Target, an HHE domain-containing protein from Colletotrichum (possibly one domain of it): MTKLSDAIKDDHRKIEQAYRYILTSTTVEDKVRWRNELSLELARHCISEEQVLLPILTDRLADGESRSARNHTDRESLKEKICRLQAIPVDDGSFEPELKALWVDLAAHVRDTDNQDVARLEECLTMTESEELARQFRLTMSMAPTRSNPSPERGPPSQQITDFLATKIGP

Starting binder, an 84-residue minibinder: MTREQRRAVKARLAQLFREKPPSRPEDYPDDFRELLRAADAAGIPRLEFRLVFNGLVARLGEEQGVPFLDVLRLQRAFNRLARE

Every structure and every outcome here is computed, and no experiment stands behind either.

The binder presents two helices. On the first, L47 sits against the target's I56 and D59, R50 against P55 and L51 against V52, while A58 is close to M143 without real contact. On the second, F68 lies among I47, P145 and F164, L69 and L72 also reach F164, and R76 forms a salt bridge with E50. The target side thus mixes greasy patches, charged helix residues and a C-terminal tail, residues 167 to 171. Each round changes the best design so far, called the parent.

## Round 1: R50->Y, E62->Q, L69->E

Together these substitutions are predicted to be harmful, and the parent stays. In the parent, R50 rests on the target's P55, L69 is buried against D163, F164, T167 and I169, and E62 has no lasting contact. The variant gets no reliable placement, so its new contacts can't be read. One plausible reason is that E69 brings a negative charge to a largely greasy spot beside D163.

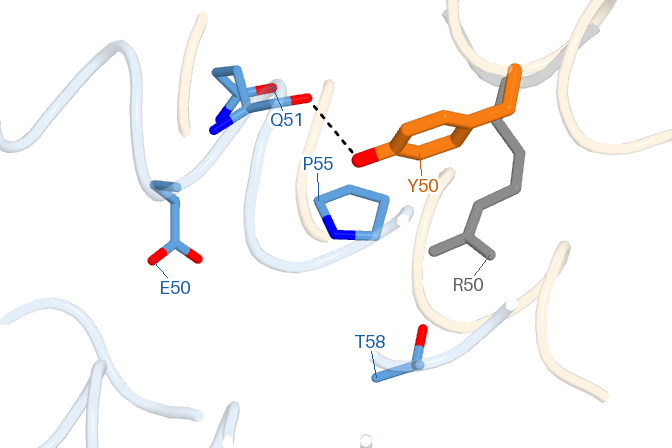
Close-up of R50->Y near the target's E50, Q51, P55 and T58, with the old side chain gray, the new one orange and the target's residues blue. In every panel, a dashed line is a polar contact in that particular model; some don't hold up in repeat predictions, and the text doesn't count them.

## Round 2: N54->R, V66->I

Predicted binding is essentially unchanged, and the parent is kept. N54 hydrogen-bonds to the backbone of the target's Q51; R54 instead lies against Q51 and hydrogen-bonds to T140. Residue 66, in the loop between the helices, only grazes Q160 either way. The likely reading is that one polar contact has replaced another.

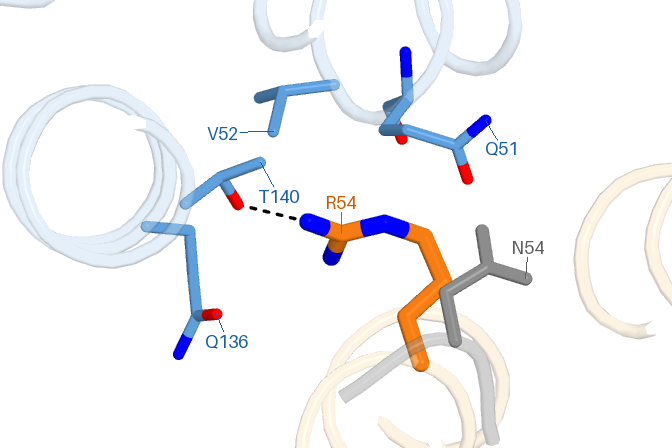
Close-up of N54->R with the target's Q51, V52, Q136 and T140.

## Round 3: E48->R, L51->I, A58->L

This variant is expected to be a much stronger binder, and it becomes the parent. E48 had no steady partner, whereas R48 forms a salt bridge with the target's E129. I51 trades V52 for I56, E129, E132 and L133, and its backbone hydrogen-bonds to Q136. L58 now fills in against Q136, L139 and M143. The binder also shifts, giving R50 a salt bridge with D59 and R59 one with E132, while N54 loses its hydrogen bond. Better-matched charge and more greasy contact probably both help, but the three substitutions can't be ranked.

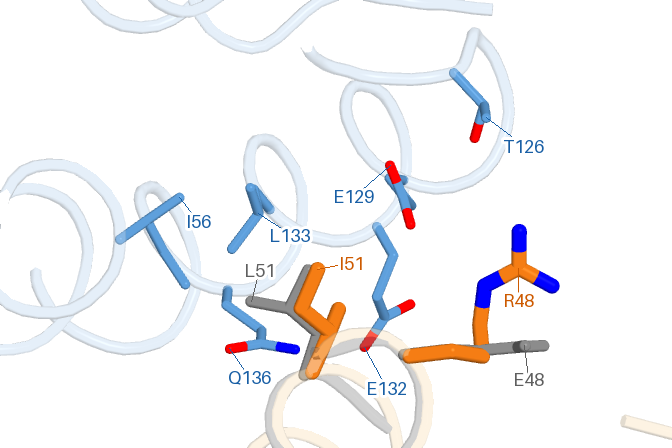
Close-up of L51->I and E48->R, the old binder laid onto the new pose, with the target's I56, T126, E129, E132, L133 and Q136.

## Round 4: N54->H, F68->L

The pair is computed to be strongly unfavorable, so the parent stands. F68 touches the target's I47, T140, M143, A144, P145 and F164; L68 keeps only T140, M143 and A144. Residue 54 grazes Q136 before and after, and R76 loses its contact with Q51. Leucine's smaller, non-aromatic side chain probably covers too little of this pocket, though H54 was not tested separately.

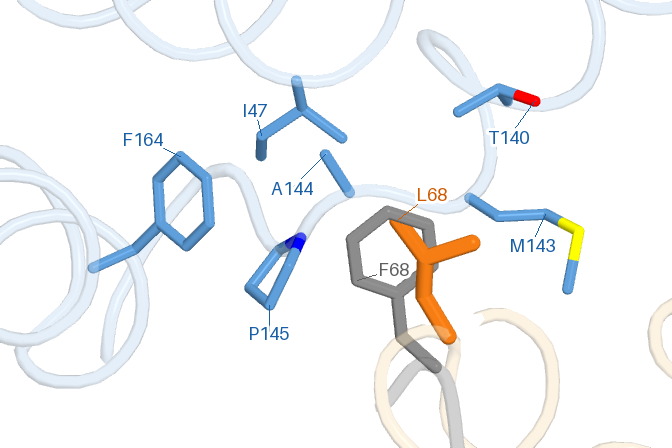
Close-up of F68->L with the target's I47, T140, M143, A144, P145 and F164.

## Round 5: E62->A, F68->Y, L72->H

Predicted binding is sharply reduced, and the parent remains. Y68 keeps the target's I47, P145 and F164 and hydrogen-bonds to Q51, but loses T140, M143 and A144. H72 gains a hydrogen bond to E50, and A62 gives up E62's contact with M143. As the binder shifts, the salt bridges from R48 to E129 and from R50 to D59 disappear. Those lost charge pairs may outweigh the new polar contacts.

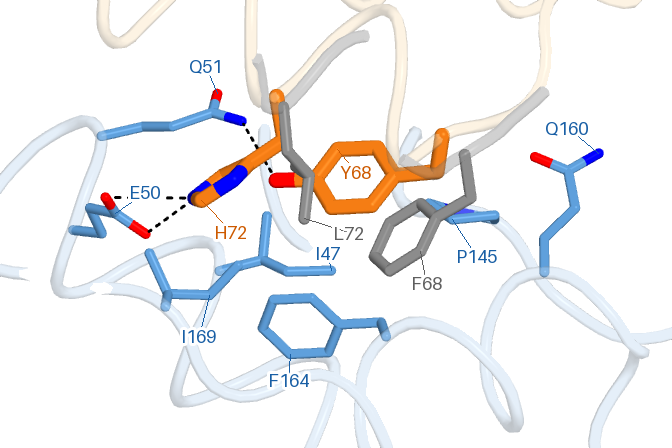
Close-up of F68->Y and L72->H, the old binder laid onto the new pose, with the target's I47, E50, Q51, P145, Q160, F164 and I169.

## Round 6: E62->K, R80->S

These two are predicted to be harmless, with no real gain, so the parent carries on. E62 lies against the target's M143, and K62 covers both M143 and L139. R80 only skims P171, and S80 loses even that. Lysine's long carbon chain can plausibly sit on greasy residues, which would explain why reversing the charge costs so little.

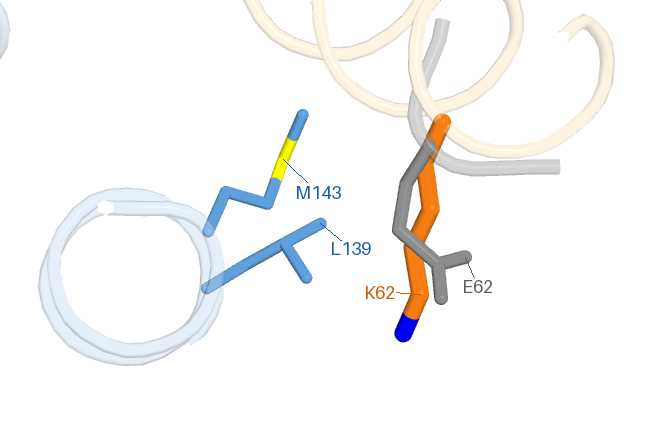
Close-up of E62->K with the target's L139 and M143.

## Round 7: L58->R, L72->R, R80->E

The trio is expected to be a far weaker binder, and the parent holds. L58 covers the target's Q136, L139 and M143, and L72 covers Q51 and I169. With arginine at both positions, the model finds no dependable way to dock the binder. Putting charge where greasy side chains were buried is the likely problem, though the round can't say which position matters more.

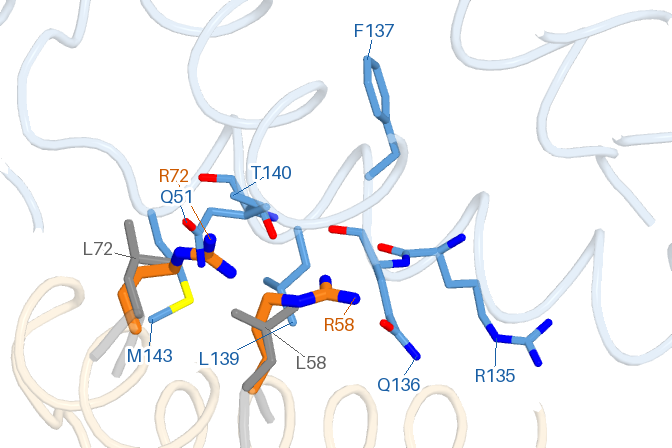
Close-up of L58->R and L72->R, the variant laid onto the earlier design's pose, with the target's Q51, R135, Q136, F137, L139, T140 and M143.

## Round 8: R59->N, E62->Y, R73->V

Taken together, these are computed to be highly unfavorable, leaving the parent in place. R59 had a salt bridge with the target's E132, and R73 hydrogen-bonded to the backbone of K168 and I169; neither N59 nor V73 makes a steady contact, nor does Y62. The binder moves, and the salt bridges from R48 to E129 and R76 to E50 also go. Neutral asparagine and nonpolar valine cannot replace what the arginines offered.

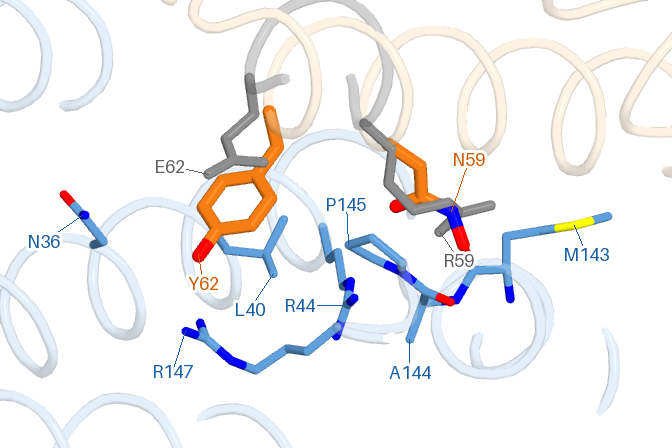
Close-up of R59->N and E62->Y, the old binder laid onto the new pose, with the target's N36, L40, R44, M143, A144, P145 and R147.

## Round 9: R48->K, I51->L, G61->A

Conservative as they look, these substitutions are predicted to be very harmful, and the parent stays. K48 does not hold the salt bridge with the target's E129. L51 keeps E132, L133 and the backbone hydrogen bond to Q136 but leaves I56. Residue 61 only brushes M143 in both versions, and R59 loses its salt bridge with E132. Two missing charge pairs may contribute, but the contacts don't fully account for so large a drop.

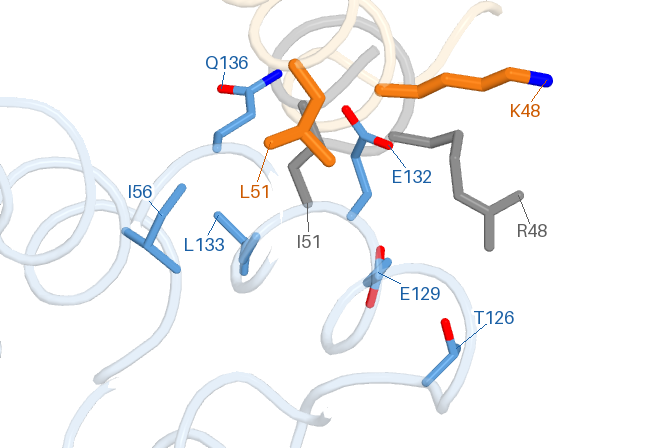
Close-up of I51->L and R48->K with the target's I56, T126, E129, E132, L133 and Q136.

## Round 10: N54->I, F68->M, N79->S

Predicted binding is greatly reduced, and the parent is retained. The binder adopts a different pose: M68 leaves the pocket that held F68 and contacts the target's S39 and C83, with a backbone hydrogen bond to Q86. I54 touches I47, and S79 hydrogen-bonds to Q51. Methionine lacks phenylalanine's aromatic ring and may not anchor the original pose, but three changes at once leave this open.

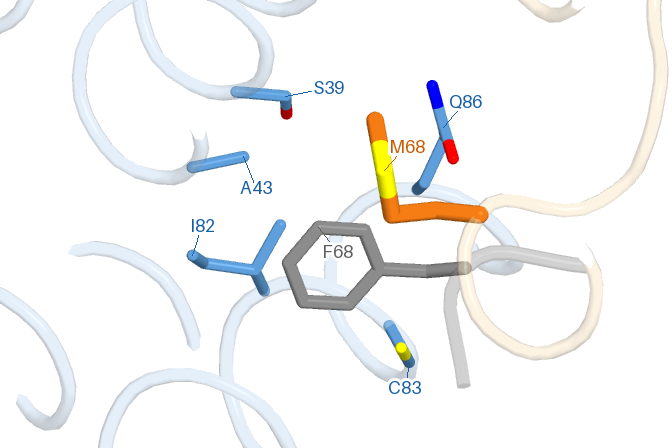
Close-up of F68->M, the old binder laid onto the new pose, with the target's S39, A43, I82, C83 and Q86.

## Round 11: R48->E, L58->A, R73->K

This combination is computed to be markedly unfavorable, and the parent is untouched. It replaces R48, the salt-bridge partner of the target's E129; L58, which covers Q136, L139 and M143; and R73, which holds the backbone of K168 and I169. No trustworthy pose emerges. Glutamate at 48 would probably repel E129, and alanine at 58 offers far less greasy surface.

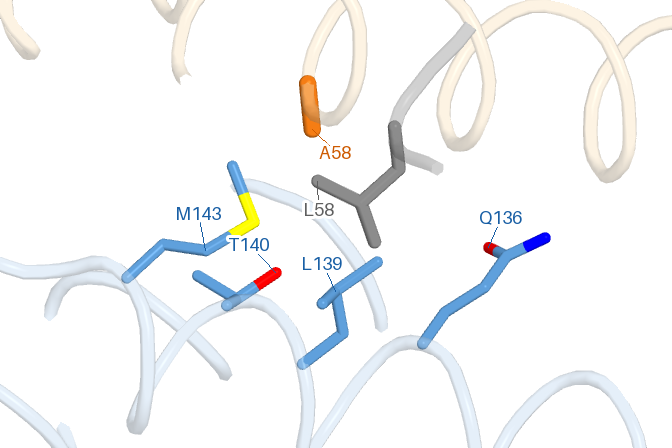
Close-up of L58->A with the target's Q136, L139, T140 and M143.

## Round 12: R48->P, R59->E

Predicted binding is about the same, so the parent is not replaced. P48 gives up the salt bridge with the target's E129 and merely grazes it. E59 exchanges a salt bridge with E132 for one with R135, and L58 loses M143. The target has both charges within reach of position 59, which probably explains why either sign can work there.

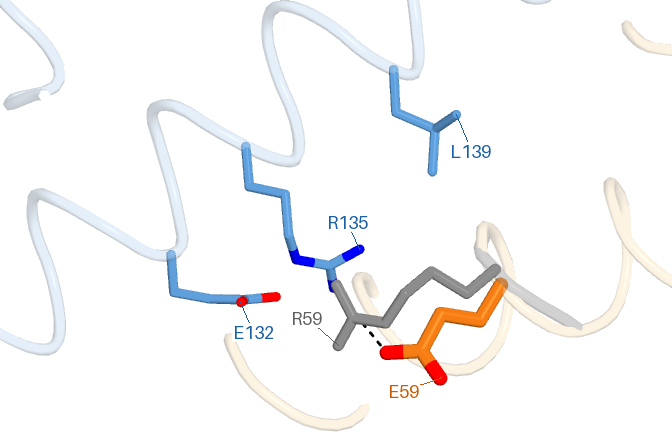
Close-up of R59->E with the target's E132, R135 and L139.

## Round 13: R50->I, L58->A, R59->K

The set is expected to be a far weaker binder, and the parent goes on. At stake are R50's salt bridge with the target's D59, R59's with E132, and L58's cover over Q136, L139 and M143. The variant's placement is too uncertain to read. Isoleucine cannot pair with D59, and alanine again shrinks the greasy contact; either could matter.

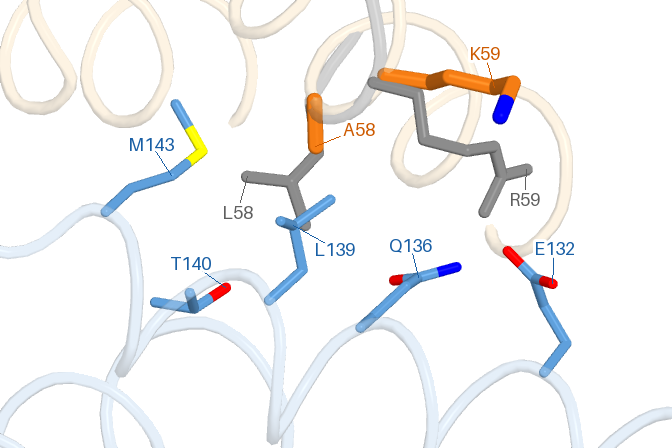
Close-up of L58->A and R59->K, the variant laid onto the earlier design's pose, with the target's E132, Q136, L139, T140 and M143.

## Round 14: I51->A, R59->H, L72->K

These are predicted to be severely harmful, and the parent survives. I51 contacts the target's I56, E129, E132 and L133, R59 pairs with E132, and L72 lies on Q51 and I169. Once more no firm docking results. A smaller side chain at 51 and a charged one at 72 would both be expected to weaken greasy contact.

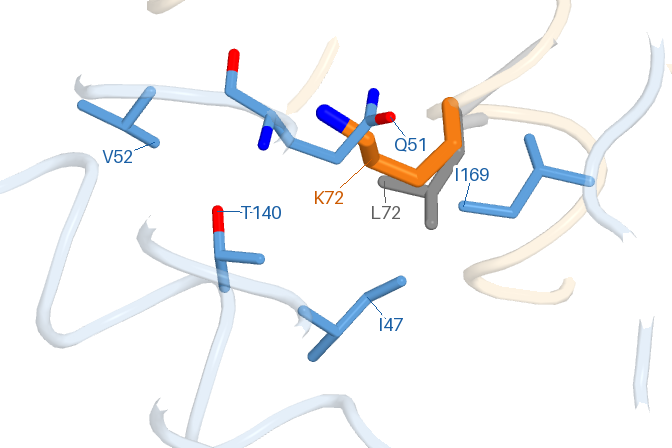
Close-up of L72->K, the variant laid onto the earlier design's pose, with the target's I47, Q51, V52, T140 and I169.

## Round 15: R50->K, G61->V

The pair is computed to be very unfavorable, and the parent stays. K50 keeps the salt bridge with the target's D59, and V61 even gains contact with M143. Elsewhere, R59 loses E132, F68 loses F164 and R76 loses Q51. Valine's added bulk may disturb the fit, but the contacts leave much of the drop unexplained.

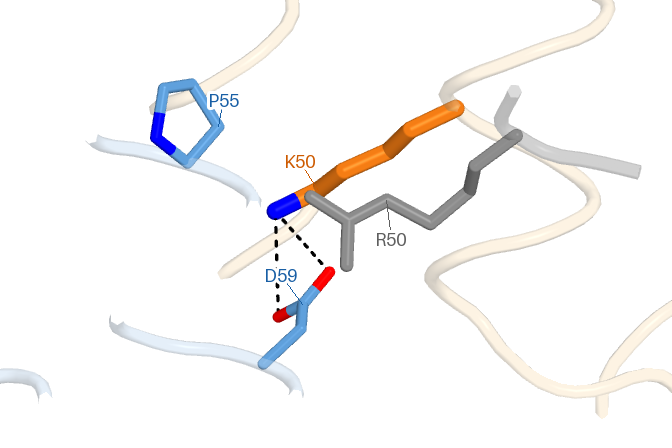
Close-up of R50->K with the target's P55 and D59.

## Round 16: L47->S, L72->A

Predicted binding is improved, and this variant becomes the parent. L47 lay against the target's R60; S47 hydrogen-bonds to R60 and touches D59. A72 keeps I169 but drops Q51. R50 adds contact with P55, and R83 hydrogen-bonds to P55's backbone, while F68 loses F164. A small polar side chain plausibly suits the charged D59 and R60 better than leucine, though A72's share is unknown.

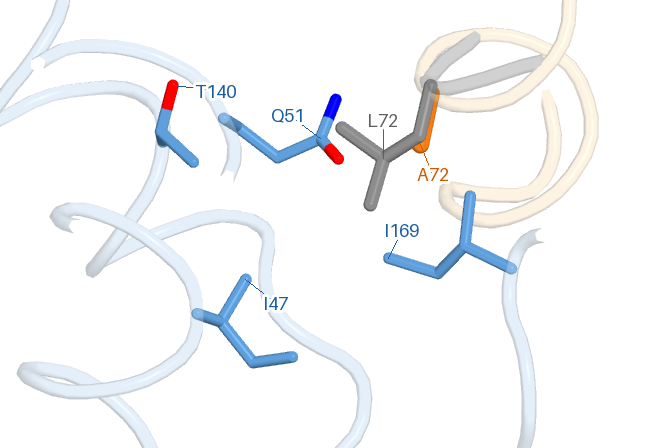
Close-up of L72->A with the target's I47, Q51, T140 and I169.

## Round 17: S47->D, E62->K, R73->Y

The three are expected to make a weaker binder, so the parent is kept. D47 gains a salt bridge with the target's R60, and K62 still covers L139 and M143. Y73 moves to F164, abandoning R73's hydrogen bonds to the backbone of K168 and I169. Tyrosine's loss of that hold on the tail is the likeliest cause, but it isn't isolated.

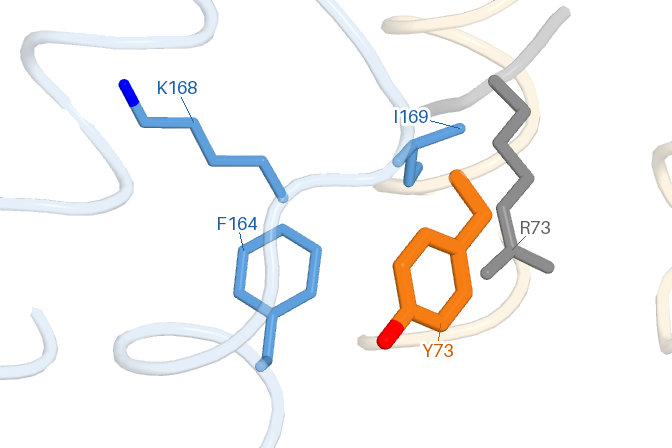
Close-up of R73->Y with the target's F164, K168 and I169.

## The final design

The best design is the one from round 16, carrying E48->R, L51->I, A58->L, L47->S and L72->A. It is expected to be a far stronger binder than the start.

Final binder: MTREQRRAVKARLAQLFREKPPSRPEDYPDDFRELLRAADAAGIPRSRFRIVFNGLVLRLGEEQGVPFLDVARLQRAFNRLARE

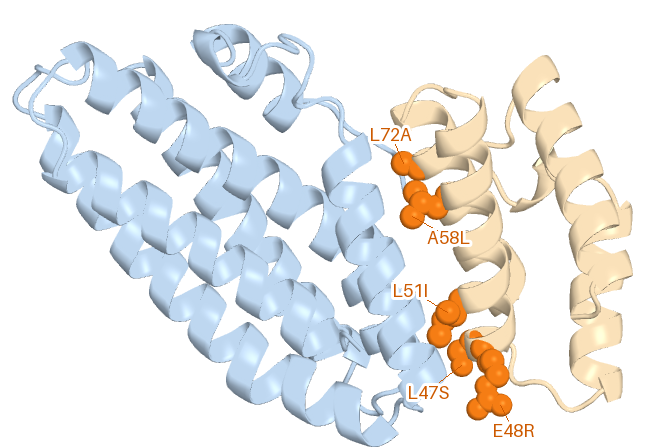
The whole final complex, target pale blue and binder pale orange, with the side chains that differ from the start as orange spheres.

## What this target wants from a binder

The predictions favor a greasy core edged with arginines. Position 68 wants phenylalanine, set among I47, T140, M143, A144 and P145; leucine, tyrosine and methionine all appear only in losing sets. Position 58 wants leucine over L139 and M143, and position 51 isoleucine against I56 and L133. Alanine at 72 suffices beside I169, while histidine, lysine and arginine there all came in failing combinations.

Around that core, arginine at 50 pairs with D59, at 76 with E50, and at 73 holds the tail's backbone. No replacement at 50 or 73 did well, though none was tried alone, and 76 was never varied. Position 59 is more flexible, since arginine can pair with E132 or glutamate with R135. Arginine at 48 pairs with E129 but seems dispensable, as proline was tolerated alongside E59. Serine suits 47, and 62 accepts glutamate or lysine.

What to avoid is charge buried in the greasy core, smaller side chains at 51 and 58, and, more tentatively, any added bulk at G61.